# Antibody mutations against a phage gp6-like head-tail connector protein

The target, a phage gp6-like head-tail connector protein from Pseudomonadota: MRLTEETVVPVASLPLDALKEHLRLGSGFALAADQDALLESHLRAAIAAIEGRVAKALVRRRFLLEMEVWRDADAQALPLAPVTSLVSVELVSPAGVASAVNPARYRLIQDQHRPRVAGTGAALPEPATGGGIRLLFEAGFSATWAGVPADLQQAVMLLAAEYYEFRHDPGTRGAGLPGAVESLIGRWRLIRVLGGGRR

The starting antibody Fv, with heavy (HC) and light (LC) chains each numbered sequentially: VH: QVQLVQSGAEVRKPGASVKVSCKASGDSFGGTFVSWVRQAPGQGLEWMGGIFLFFGLANYAQAFQGRVTITANESTSTAYMELSSLRSEDTAIYYCARNRRFDLYLAYWGAGTLVTVSS VL: DIQMTQSPSTLSASIGDRVTITCRASEGIDDELAWYQQKPGKAPKLLIYKADKLRSGAPSRFSGSGSGTDFTLTISSLQPDDFATYYCQQPDVYSSTFGGGTKLEIK

A model of the two together, with the target as the first chain:
Amino acid sequence: MRLTEETVVPVASLPLDALKEHLRLGSGFALAADQDALLESHLRAAIAAIEGRVAKALVRRRFLLEMEVWRDADAQALPLAPVTSLVSVELVSPAGVASAVNPARYRLIQDQHRPRVAGTGAALPEPATGGGIRLLFEAGFSATWAGVPADLQQAVMLLAAEYYEFRHDPGTRGAGLPGAVESLIGRWRLIRVLGGGRR
Amino acid sequence: QVQLVQSGAEVRKPGASVKVSCKASGDSFGGTFVSWVRQAPGQGLEWMGGIFLFFGLANYAQAFQGRVTITANESTSTAYMELSSLRSEDTAIYYCARNRRFDLYLAYWGAGTLVTVSS
Amino acid sequence: DIQMTQSPSTLSASIGDRVTITCRASEGIDDELAWYQQKPGKAPKLLIYKADKLRSGAPSRFSGSGSGTDFTLTISSLQPDDFATYYCQQPDVYSSTFGGGTKLEIK
Repeated sequence: MRLTEETVVPVASLPLDALKEHLRLGSGFALAADQDALLESHLRAAIAAIEGRVAKALVRRRFLLEMEVWRDADAQALPLAPVTSLVSVELVSPAGVASAVNPARYRLIQDQHRPRVAGTGAALPEPATGGGIRLLFEAGFSATWAGVPADLQQAVMLLAAEYYEFRHDPGTRGAGLPGAVESLIGRWRLIRVLGGGRR
Repeated sequence: QVQLVQSGAEVRKPGASVKVSCKASGDSFGGTFVSWVRQAPGQGLEWMGGIFLFFGLANYAQAFQGRVTITANESTSTAYMELSSLRSEDTAIYYCARNRRFDLYLAYWGAGTLVTVSS
Repeated sequence: DIQMTQSPSTLSASIGDRVTITCRASEGIDDELAWYQQKPGKAPKLLIYKADKLRSGAPSRFSGSGSGTDFTLTISSLQPDDFATYYCQQPDVYSSTFGGGTKLEIK
């Protein structure tokens, strides 16, 4: 099972000006004027790290899921939430030729944490042996940054600030996410570790 | 060097409100999370809530939900805690405390503000 | 909310003793646990963070251990300055909680 971004978060949807303001206030020194590309890279890295941790897409965009077989042909779970639409389902031959599945054959089952794709009336169509499945879908809370949950917005801001702070000295960062970031995102995580814990 | 300066002692009657301020200086980053912690005479520490100064995201302990309001003025690096519908049990020292930059461990504490609630 | 249970509530000990104070979380908190020291009339002071990390400037006779739900604070050889009340805390943005405290008294 492989998940890739088909579209990226647009620059207009990144909180670049807010991060600049945050860094100026925190440092007490003026931020260098030509740092936009660096700060953008930190924001994108922070978004990716948090999205991976909570299995959520923050800014709505398109994703491709590639699989060899359905793990559950009655209702296949998707690896991200919230899913806003199923764009297409394709069966890929062993020769690599993609064929669209009729949209009437499948439907989205909404769920806050575990959205699924299911067959309508029958199980999902199976790919030929040695072929695969390509599932294209849209996921994210909002097309704009303002529509991302406030605690997730703050988590991204803090993590991007940490990346910026330690940009010249990355060996001094602790392993994993900062404690403030982990606390902010904790209620968004799908399933906690064995032993009944969380985080 | 980080310093937290709190407003002075307060005396109130039951049913009134009180607002305590906490001004941070020295180091004020967007990751600054100011917690309010109270301690009644002879009792332990009780976390009341906290706020990120830059983003203004405030959260409250369940026991204080509905009675406490925590706000911030980002431009002055000041947090405020207002407790309403005061009772004699609210007589306590009210501390502000804040984290280091990227964790939540309360490394810096104010000297405390005594709030006395008496008829 | 996560409940933090400290024991004992009061502990009497002599200078030079090895002292152990325990803290239990009602659910797993990984290693996200702080210890504070408070002397009468003073604000608390952060002593240990992330369960086992000693704050810079704190005496090396203090150590912390544990993960998950069970945590300990150890003082290897008690000094006069260590008679105080000790609190554990699970730090959290939404609902942080302190333990009930352990008052360490001279025997």

Every structure and outcome here comes from computational prediction, not from a binding experiment.

## HC Ser28Thr + Gly30Pro + Phe54Leu

HC Ser28 grazes target Leu25 and Gly26, HC Gly30 grazes His22, and HC Phe54 rests against Glu21, His22 and Leu25. The mutant ranks level with the starting design, which remains the baseline. HC Pro30 packs against target His22 and Ala161, while HC Thr28 and Leu54 make only glancing contact, so gains and losses may cancel.

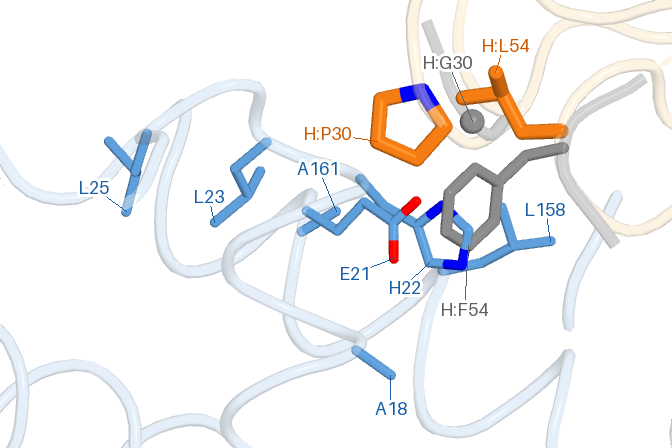
HC Gly30Pro and Phe54Leu near target His22 and Ala161, with old side chains gray, new ones orange and target residues blue. Only one of the repeated predictions is pictured each time, with dashes for its possible hydrogen bonds; the text counts only contacts that most of the models share.

## HC Phe55Ile + LC Asp92Glu + LC Tyr94Lys

HC Phe55 lies against target Gln153 and Gln154. LC Asp92 bonds to Ser183 and Arg199, while LC Tyr94 hydrogen-bonds to Asp151 and the Leu184 backbone and contacts Leu184 and Arg187. This mutant is predicted to bind far worse, with no reliable pose. Losing two aromatic rings and placing lysine near target Arg187 are plausible, inseparable causes.

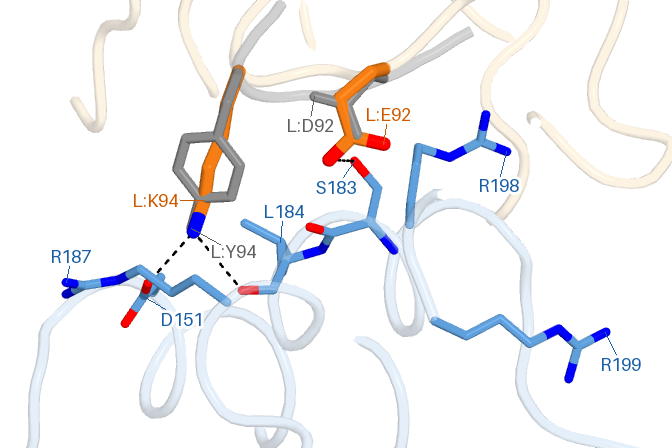
LC Tyr94Lys and Asp92Glu beside target Asp151, Ser183, Leu184 and Arg187.

## HC Gly30Ser

HC Gly30 only brushes target His22. Serine leaves the ranking essentially unchanged. It packs against His22 and hydrogen-bonds to it, but HC Phe102 loses a backbone bond to target Gly179, which may offset the gain.

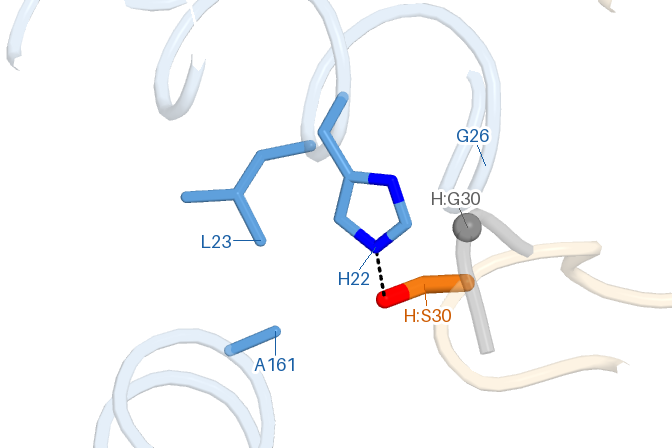
HC Gly30Ser beside target His22 and Leu23.

## HC Ser28Glu + Gly30Ala + Gly31Leu

All three original residues skim the target: HC Ser28 at Leu25 and Gly26, HC Gly30 at His22, and HC Gly31 at His22 and Leu158. The prediction is a tie with the baseline. HC Leu31 now nestles against target His22, Met157 and Leu158, while the other two remain peripheral. The bond from HC Phe102 to Gly179 again disappears, perhaps cancelling the added packing.

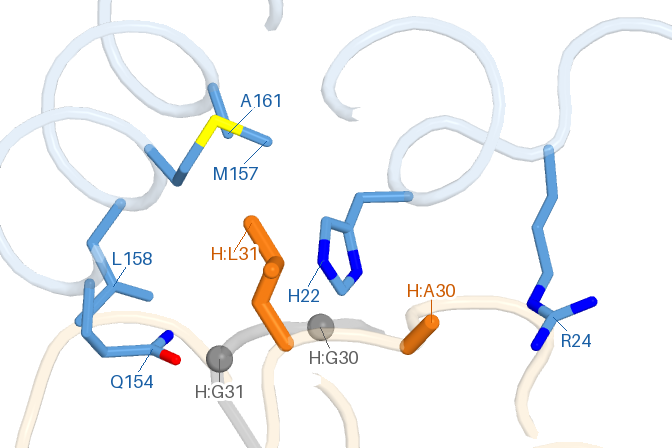
HC Gly31Leu and Gly30Ala near target His22, Met157 and Leu158.

## HC Phe102Tyr + HC Leu104Arg + LC Asp30Met

HC Phe102 sits among target Ala161, Glu162, Glu165, Phe166 and Pro178, with backbone hydrogen bonds to Gly179 and Ala180. HC Leu104 contacts Ala180, and LC Asp30 grazes Arg198 and Arg199. The mutant ranks far lower and cannot be placed confidently. A hydroxyl and a bulky charged group may fit poorly at closely packed positions, although no mutation is tested alone.

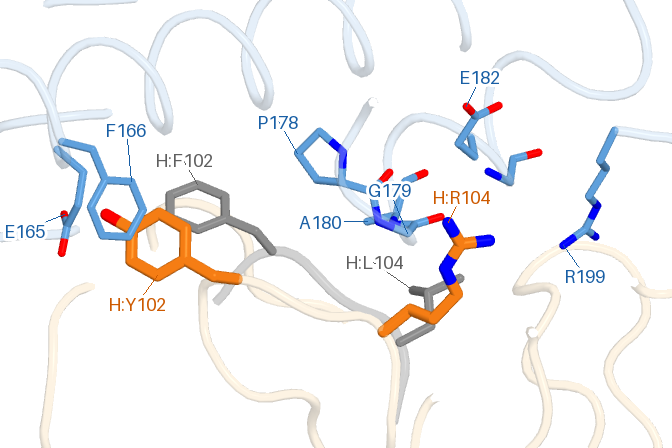
HC Phe102Tyr and Leu104Arg laid onto the baseline pose, near target Phe166, Pro178 and Ala180.

## HC Gly30Val

In the baseline, HC Gly30 still makes only faint contact with target His22. Valine is predicted to bind better, and this mutant becomes the baseline. It packs against target Leu23, while HC Phe54 gains a backbone hydrogen bond to His22 and contact with Met157. The branched, nonpolar side chain probably suits Leu23, which proline, serine and alanine did not pack against.

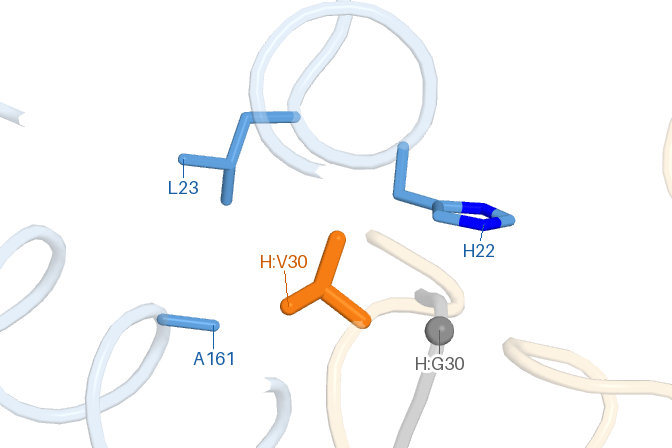
HC Gly30Val beside target His22, Leu23 and Ala161.

## HC Leu57Ser + Asp103Glu + Tyr105Pro

HC Leu57 leans on target Gln154, HC Asp103 brushes Gly179 and Ala180, and HC Tyr105 has no lasting contact. The mutant comes out ahead in the prediction, and all three mutations join the baseline. HC Ser57 hydrogen-bonds to Gln154 and HC Glu103 to the Gly179 backbone, although some contacts elsewhere lapse, including the bond from LC Tyr94 to Leu184. The new bonds may help, or HC Pro105 may stiffen CDR-H3 without touching the target; the credit cannot be divided.

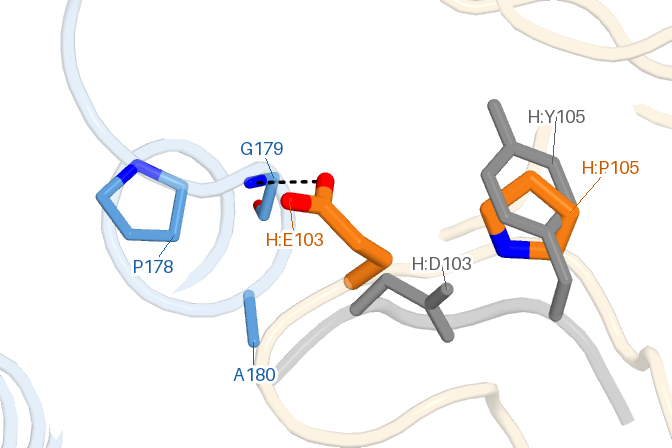
HC Asp103Glu and Tyr105Pro with target Pro178, Gly179 and Ala180.

## HC Leu104Ile

HC Leu104 now fits against target Gly179, Ala180 and Ser183. Isoleucine ranks far worse, and no dependable complex emerges. Because the two side chains are isomers, shape is the likely issue: branching next to the backbone may crowd the target or distort CDR-H3.

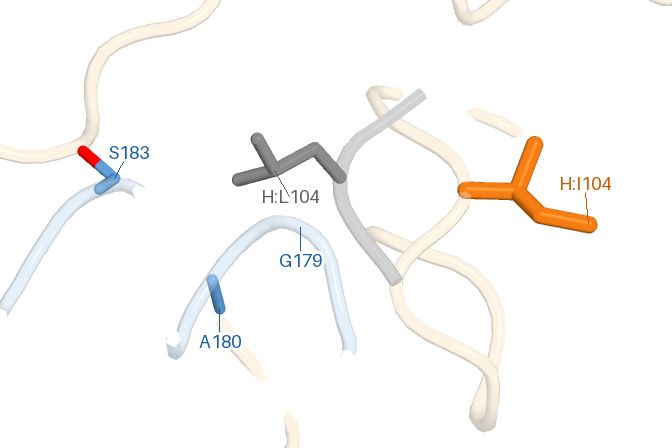
HC Leu104Ile against target Gly179, Ala180 and Ser183.

## HC Arg101Gly + LC Asp92Tyr

HC Arg101 forms a salt bridge with target Glu165, and LC Asp92 hydrogen-bonds to Ser183. The pair is expected to hurt greatly, leaving the binding pose uncertain. Glycine cannot make the salt bridge, and tyrosine may be too large beside Ser183. Either could be responsible.

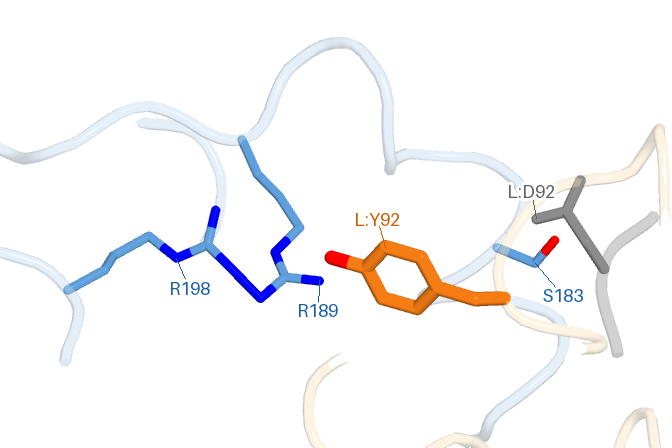
LC Asp92Tyr laid onto the baseline pose, near target Ser183, Arg189 and Arg198.

## LC Glu32Thr

LC Glu32 just reaches target Gly179. The ranking hardly moves, and the baseline keeps glutamate. Threonine makes no consistent contact, suggesting that the original one contributes little.

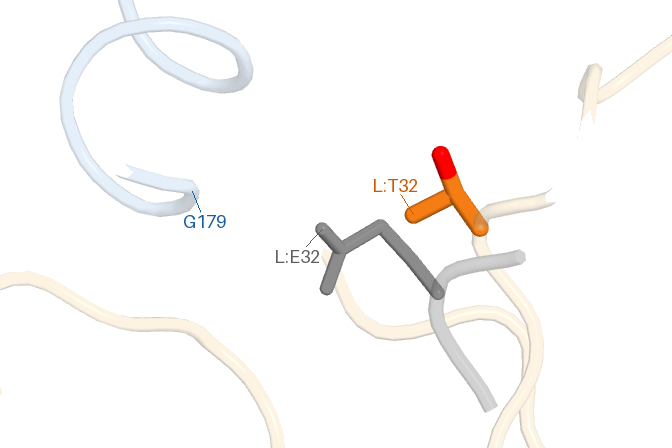
LC Glu32Thr near target Gly179.

## HC Leu53Pro + LC Tyr94Phe

HC Leu53 has no persistent target contact, and LC Tyr94 by now only packs against target Leu184. The mutant ranks higher, so both mutations enter the baseline. LC Phe94 keeps that packing, HC Pro53 stays off the target, and HC Leu104 loses contact with Ala180. These contacts do not explain the gain, which might reflect shedding an unpaired hydroxyl or stiffening CDR-H2.

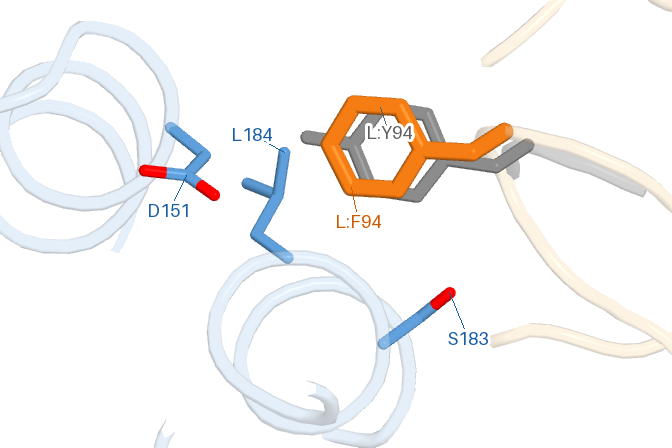
LC Tyr94Phe near target Asp151, Ser183 and Leu184.

## HC Phe102Leu

HC Phe102 is surrounded by target Leu158, Ala161, Glu162, Phe166 and Pro178, and its backbone bonds to Gly179 and Ala180. With leucine, the design is predicted to bind worse and is set aside. The backbone bonds survive, but packing against Ala161 and Phe166 is lost, and a new salt bridge from HC Arg101 to target Glu162 does not compensate. The ring probably fills this site more completely.

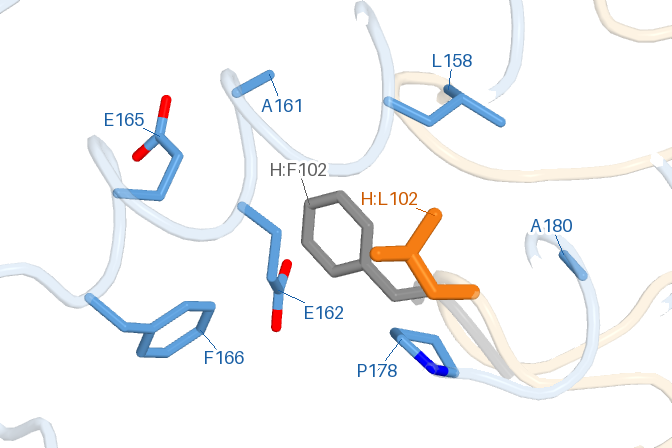
HC Phe102Leu among target Leu158, Ala161, Phe166 and Pro178.

## HC Phe54Leu

HC Phe54 covers target His22, Leu23, Leu158 and Ala161 and makes a backbone hydrogen bond to His22. The mutant comes out even, leaving the baseline in place. Leucine retains only the packing against His22, but HC Phe55 also reaches that histidine, HC Phe29 meets target Leu25, and HC Glu103 gains a backbone bond to Ala180. These adjustments may absorb the loss.

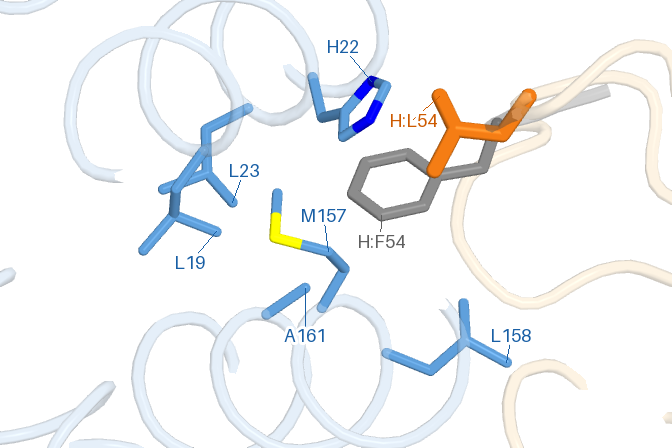
HC Phe54Leu near target His22, Leu23, Leu158 and Ala161.

## HC Phe52His + Phe55Leu + Phe102Tyr

HC Phe52 rests on target Leu158 and Leu184, HC Phe55 on Gln154, Met157 and Leu158, and HC Phe102 fills its site between Leu158, Phe166 and Pro178. The mutant falls far behind in the prediction, without a trustworthy pose. All three rings converge on Leu158, so making two more polar and shrinking the third plausibly disrupts one hydrophobic cluster. Their individual costs are unknown.

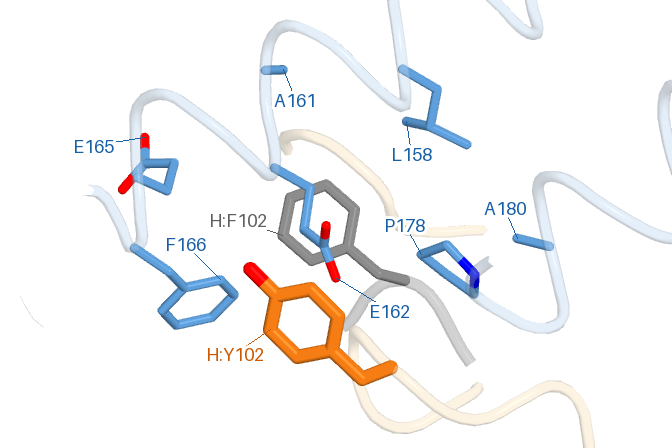
HC Phe102Tyr laid onto the baseline pose, among target Leu158, Phe166 and Pro178.

## HC Leu104Trp + LC Val93Glu

HC Leu104 lies against target Gly179 and Ser183. LC Val93 contacts Ser183 and Leu184, and its backbone hydrogen-bonds to Ser183. This combination ranks far lower, and the prediction settles on no convincing complex. Tryptophan may overfill a position that rejects even isoleucine, while glutamate would put a charge beside nonpolar Leu184.

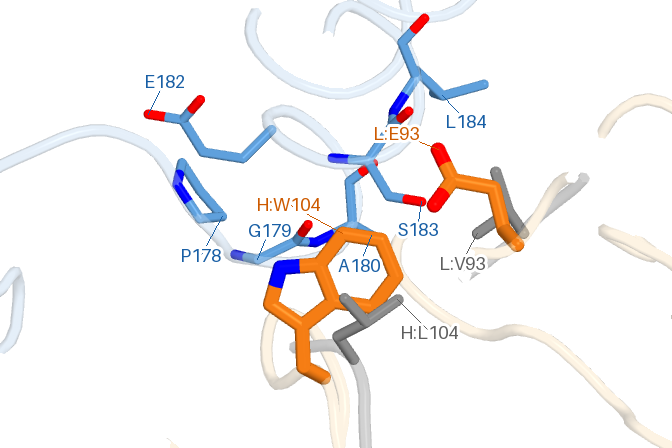
HC Leu104Trp and LC Val93Glu near target Gly179, Ser183 and Leu184.

## HC Phe54Ser + LC Asp30Ser + LC Phe94Ala

HC Phe54 spans target His22, Leu23, Leu158 and Ala161, LC Asp30 now forms a salt bridge with Arg189, and LC Phe94 packs against Leu184. Together the mutations are expected to hurt, and none is kept. HC Ser54 merely grazes His22, LC Ser30 loses steady contact, and LC Ala94 only brushes Ser183. Removing two rings and a salt bridge probably costs more than neighboring residues can recover.

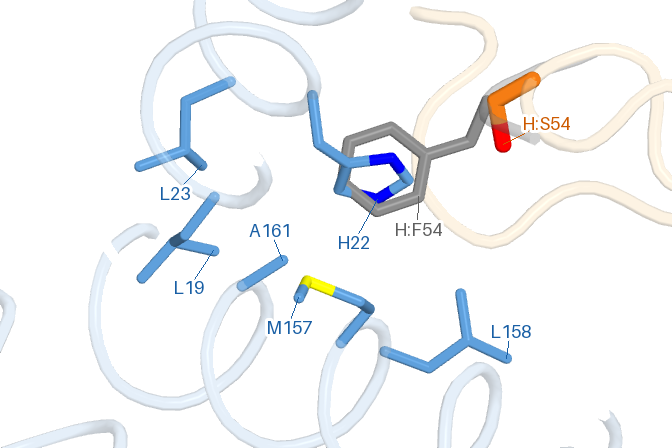
HC Phe54Ser near target His22, Leu23 and Leu158.

## HC Phe54Ala

Here HC Phe54, with its packing from target His22 to Ala161 and its backbone bond, is replaced alone. The design ranks about the same, and the baseline stands. Alanine scarcely reaches His22, but HC Phe55 again picks up that contact. The ring thus appears dispensable, which suggests that the preceding loss owes more to the LC mutations, although serine alone is untested.

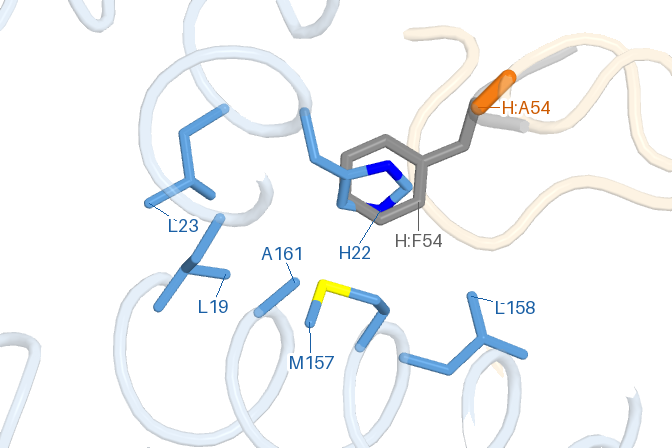
HC Phe54Ala near target His22, Leu23 and Ala161.

## The resulting design

The best design carries HC Gly30Val + Leu53Pro + Leu57Ser + Asp103Glu + Tyr105Pro and LC Tyr94Phe. It is predicted to bind far better than the starting antibody, with a confidently modelled interface.

Its sequence: VH: QVQLVQSGAEVRKPGASVKVSCKASGDSFVGTFVSWVRQAPGQGLEWMGGIFPFFGSANYAQAFQGRVTITANESTSTAYMELSSLRSEDTAIYYCARNRRFELPLAYWGAGTLVTVSS VL: DIQMTQSPSTLSASIGDRVTITCRASEGIDDELAWYQQKPGKAPKLLIYKADKLRSGAPSRFSGSGSGTDFTLTISSLQPDDFATYYCQQPDVFSSTFGGGTKLEIK

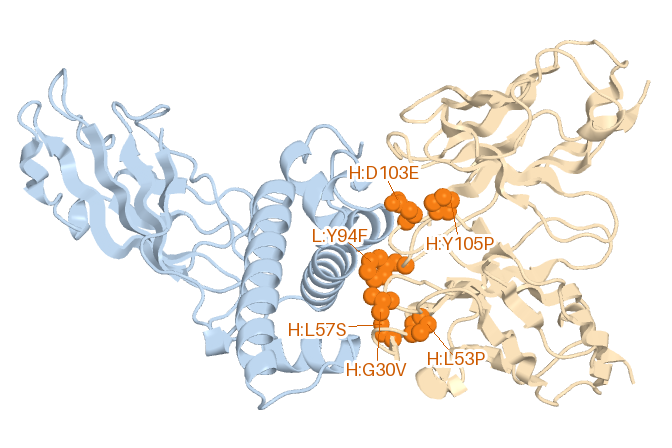
The final complex, with the target pale blue, the antibody pale orange and side chains that differ from the start as orange spheres.

## What this target wants from a binder

The predictions favor nonpolar packing against the target helices bearing Leu158 and Leu184, and against the Pro178 to Ala180 stretch. The clearest preferences are in CDR-H3: phenylalanine over leucine at HC 102, with its backbone bonded to target Gly179 and Ala180, and leucine over isoleucine at HC 104. Valine at HC 30, against target Leu23, is the only gain isolated to one mutation.

Evidence from combined mutations also favors retaining HC Phe52 and Phe55 over target Leu158, and LC Val93 and Phe94 over Leu184. Around this core, the favored design pairs HC Arg101 with target Glu165, HC Ser57 with Gln154, LC Asp92 with Ser183 and LC Asp30 with Arg189. HC Pro53, Glu103 and Pro105 belong to favorable combinations, with their separate contributions unknown.

The predictions argue against reshaping HC Leu104, shrinking HC Phe102, adding charge or polarity to the hydrophobic core, and removing several anchoring contacts at once. They leave more freedom at HC 28, HC 54 and LC 32. As HC Phe54 illustrates, a side chain can touch the target extensively and still be replaceable.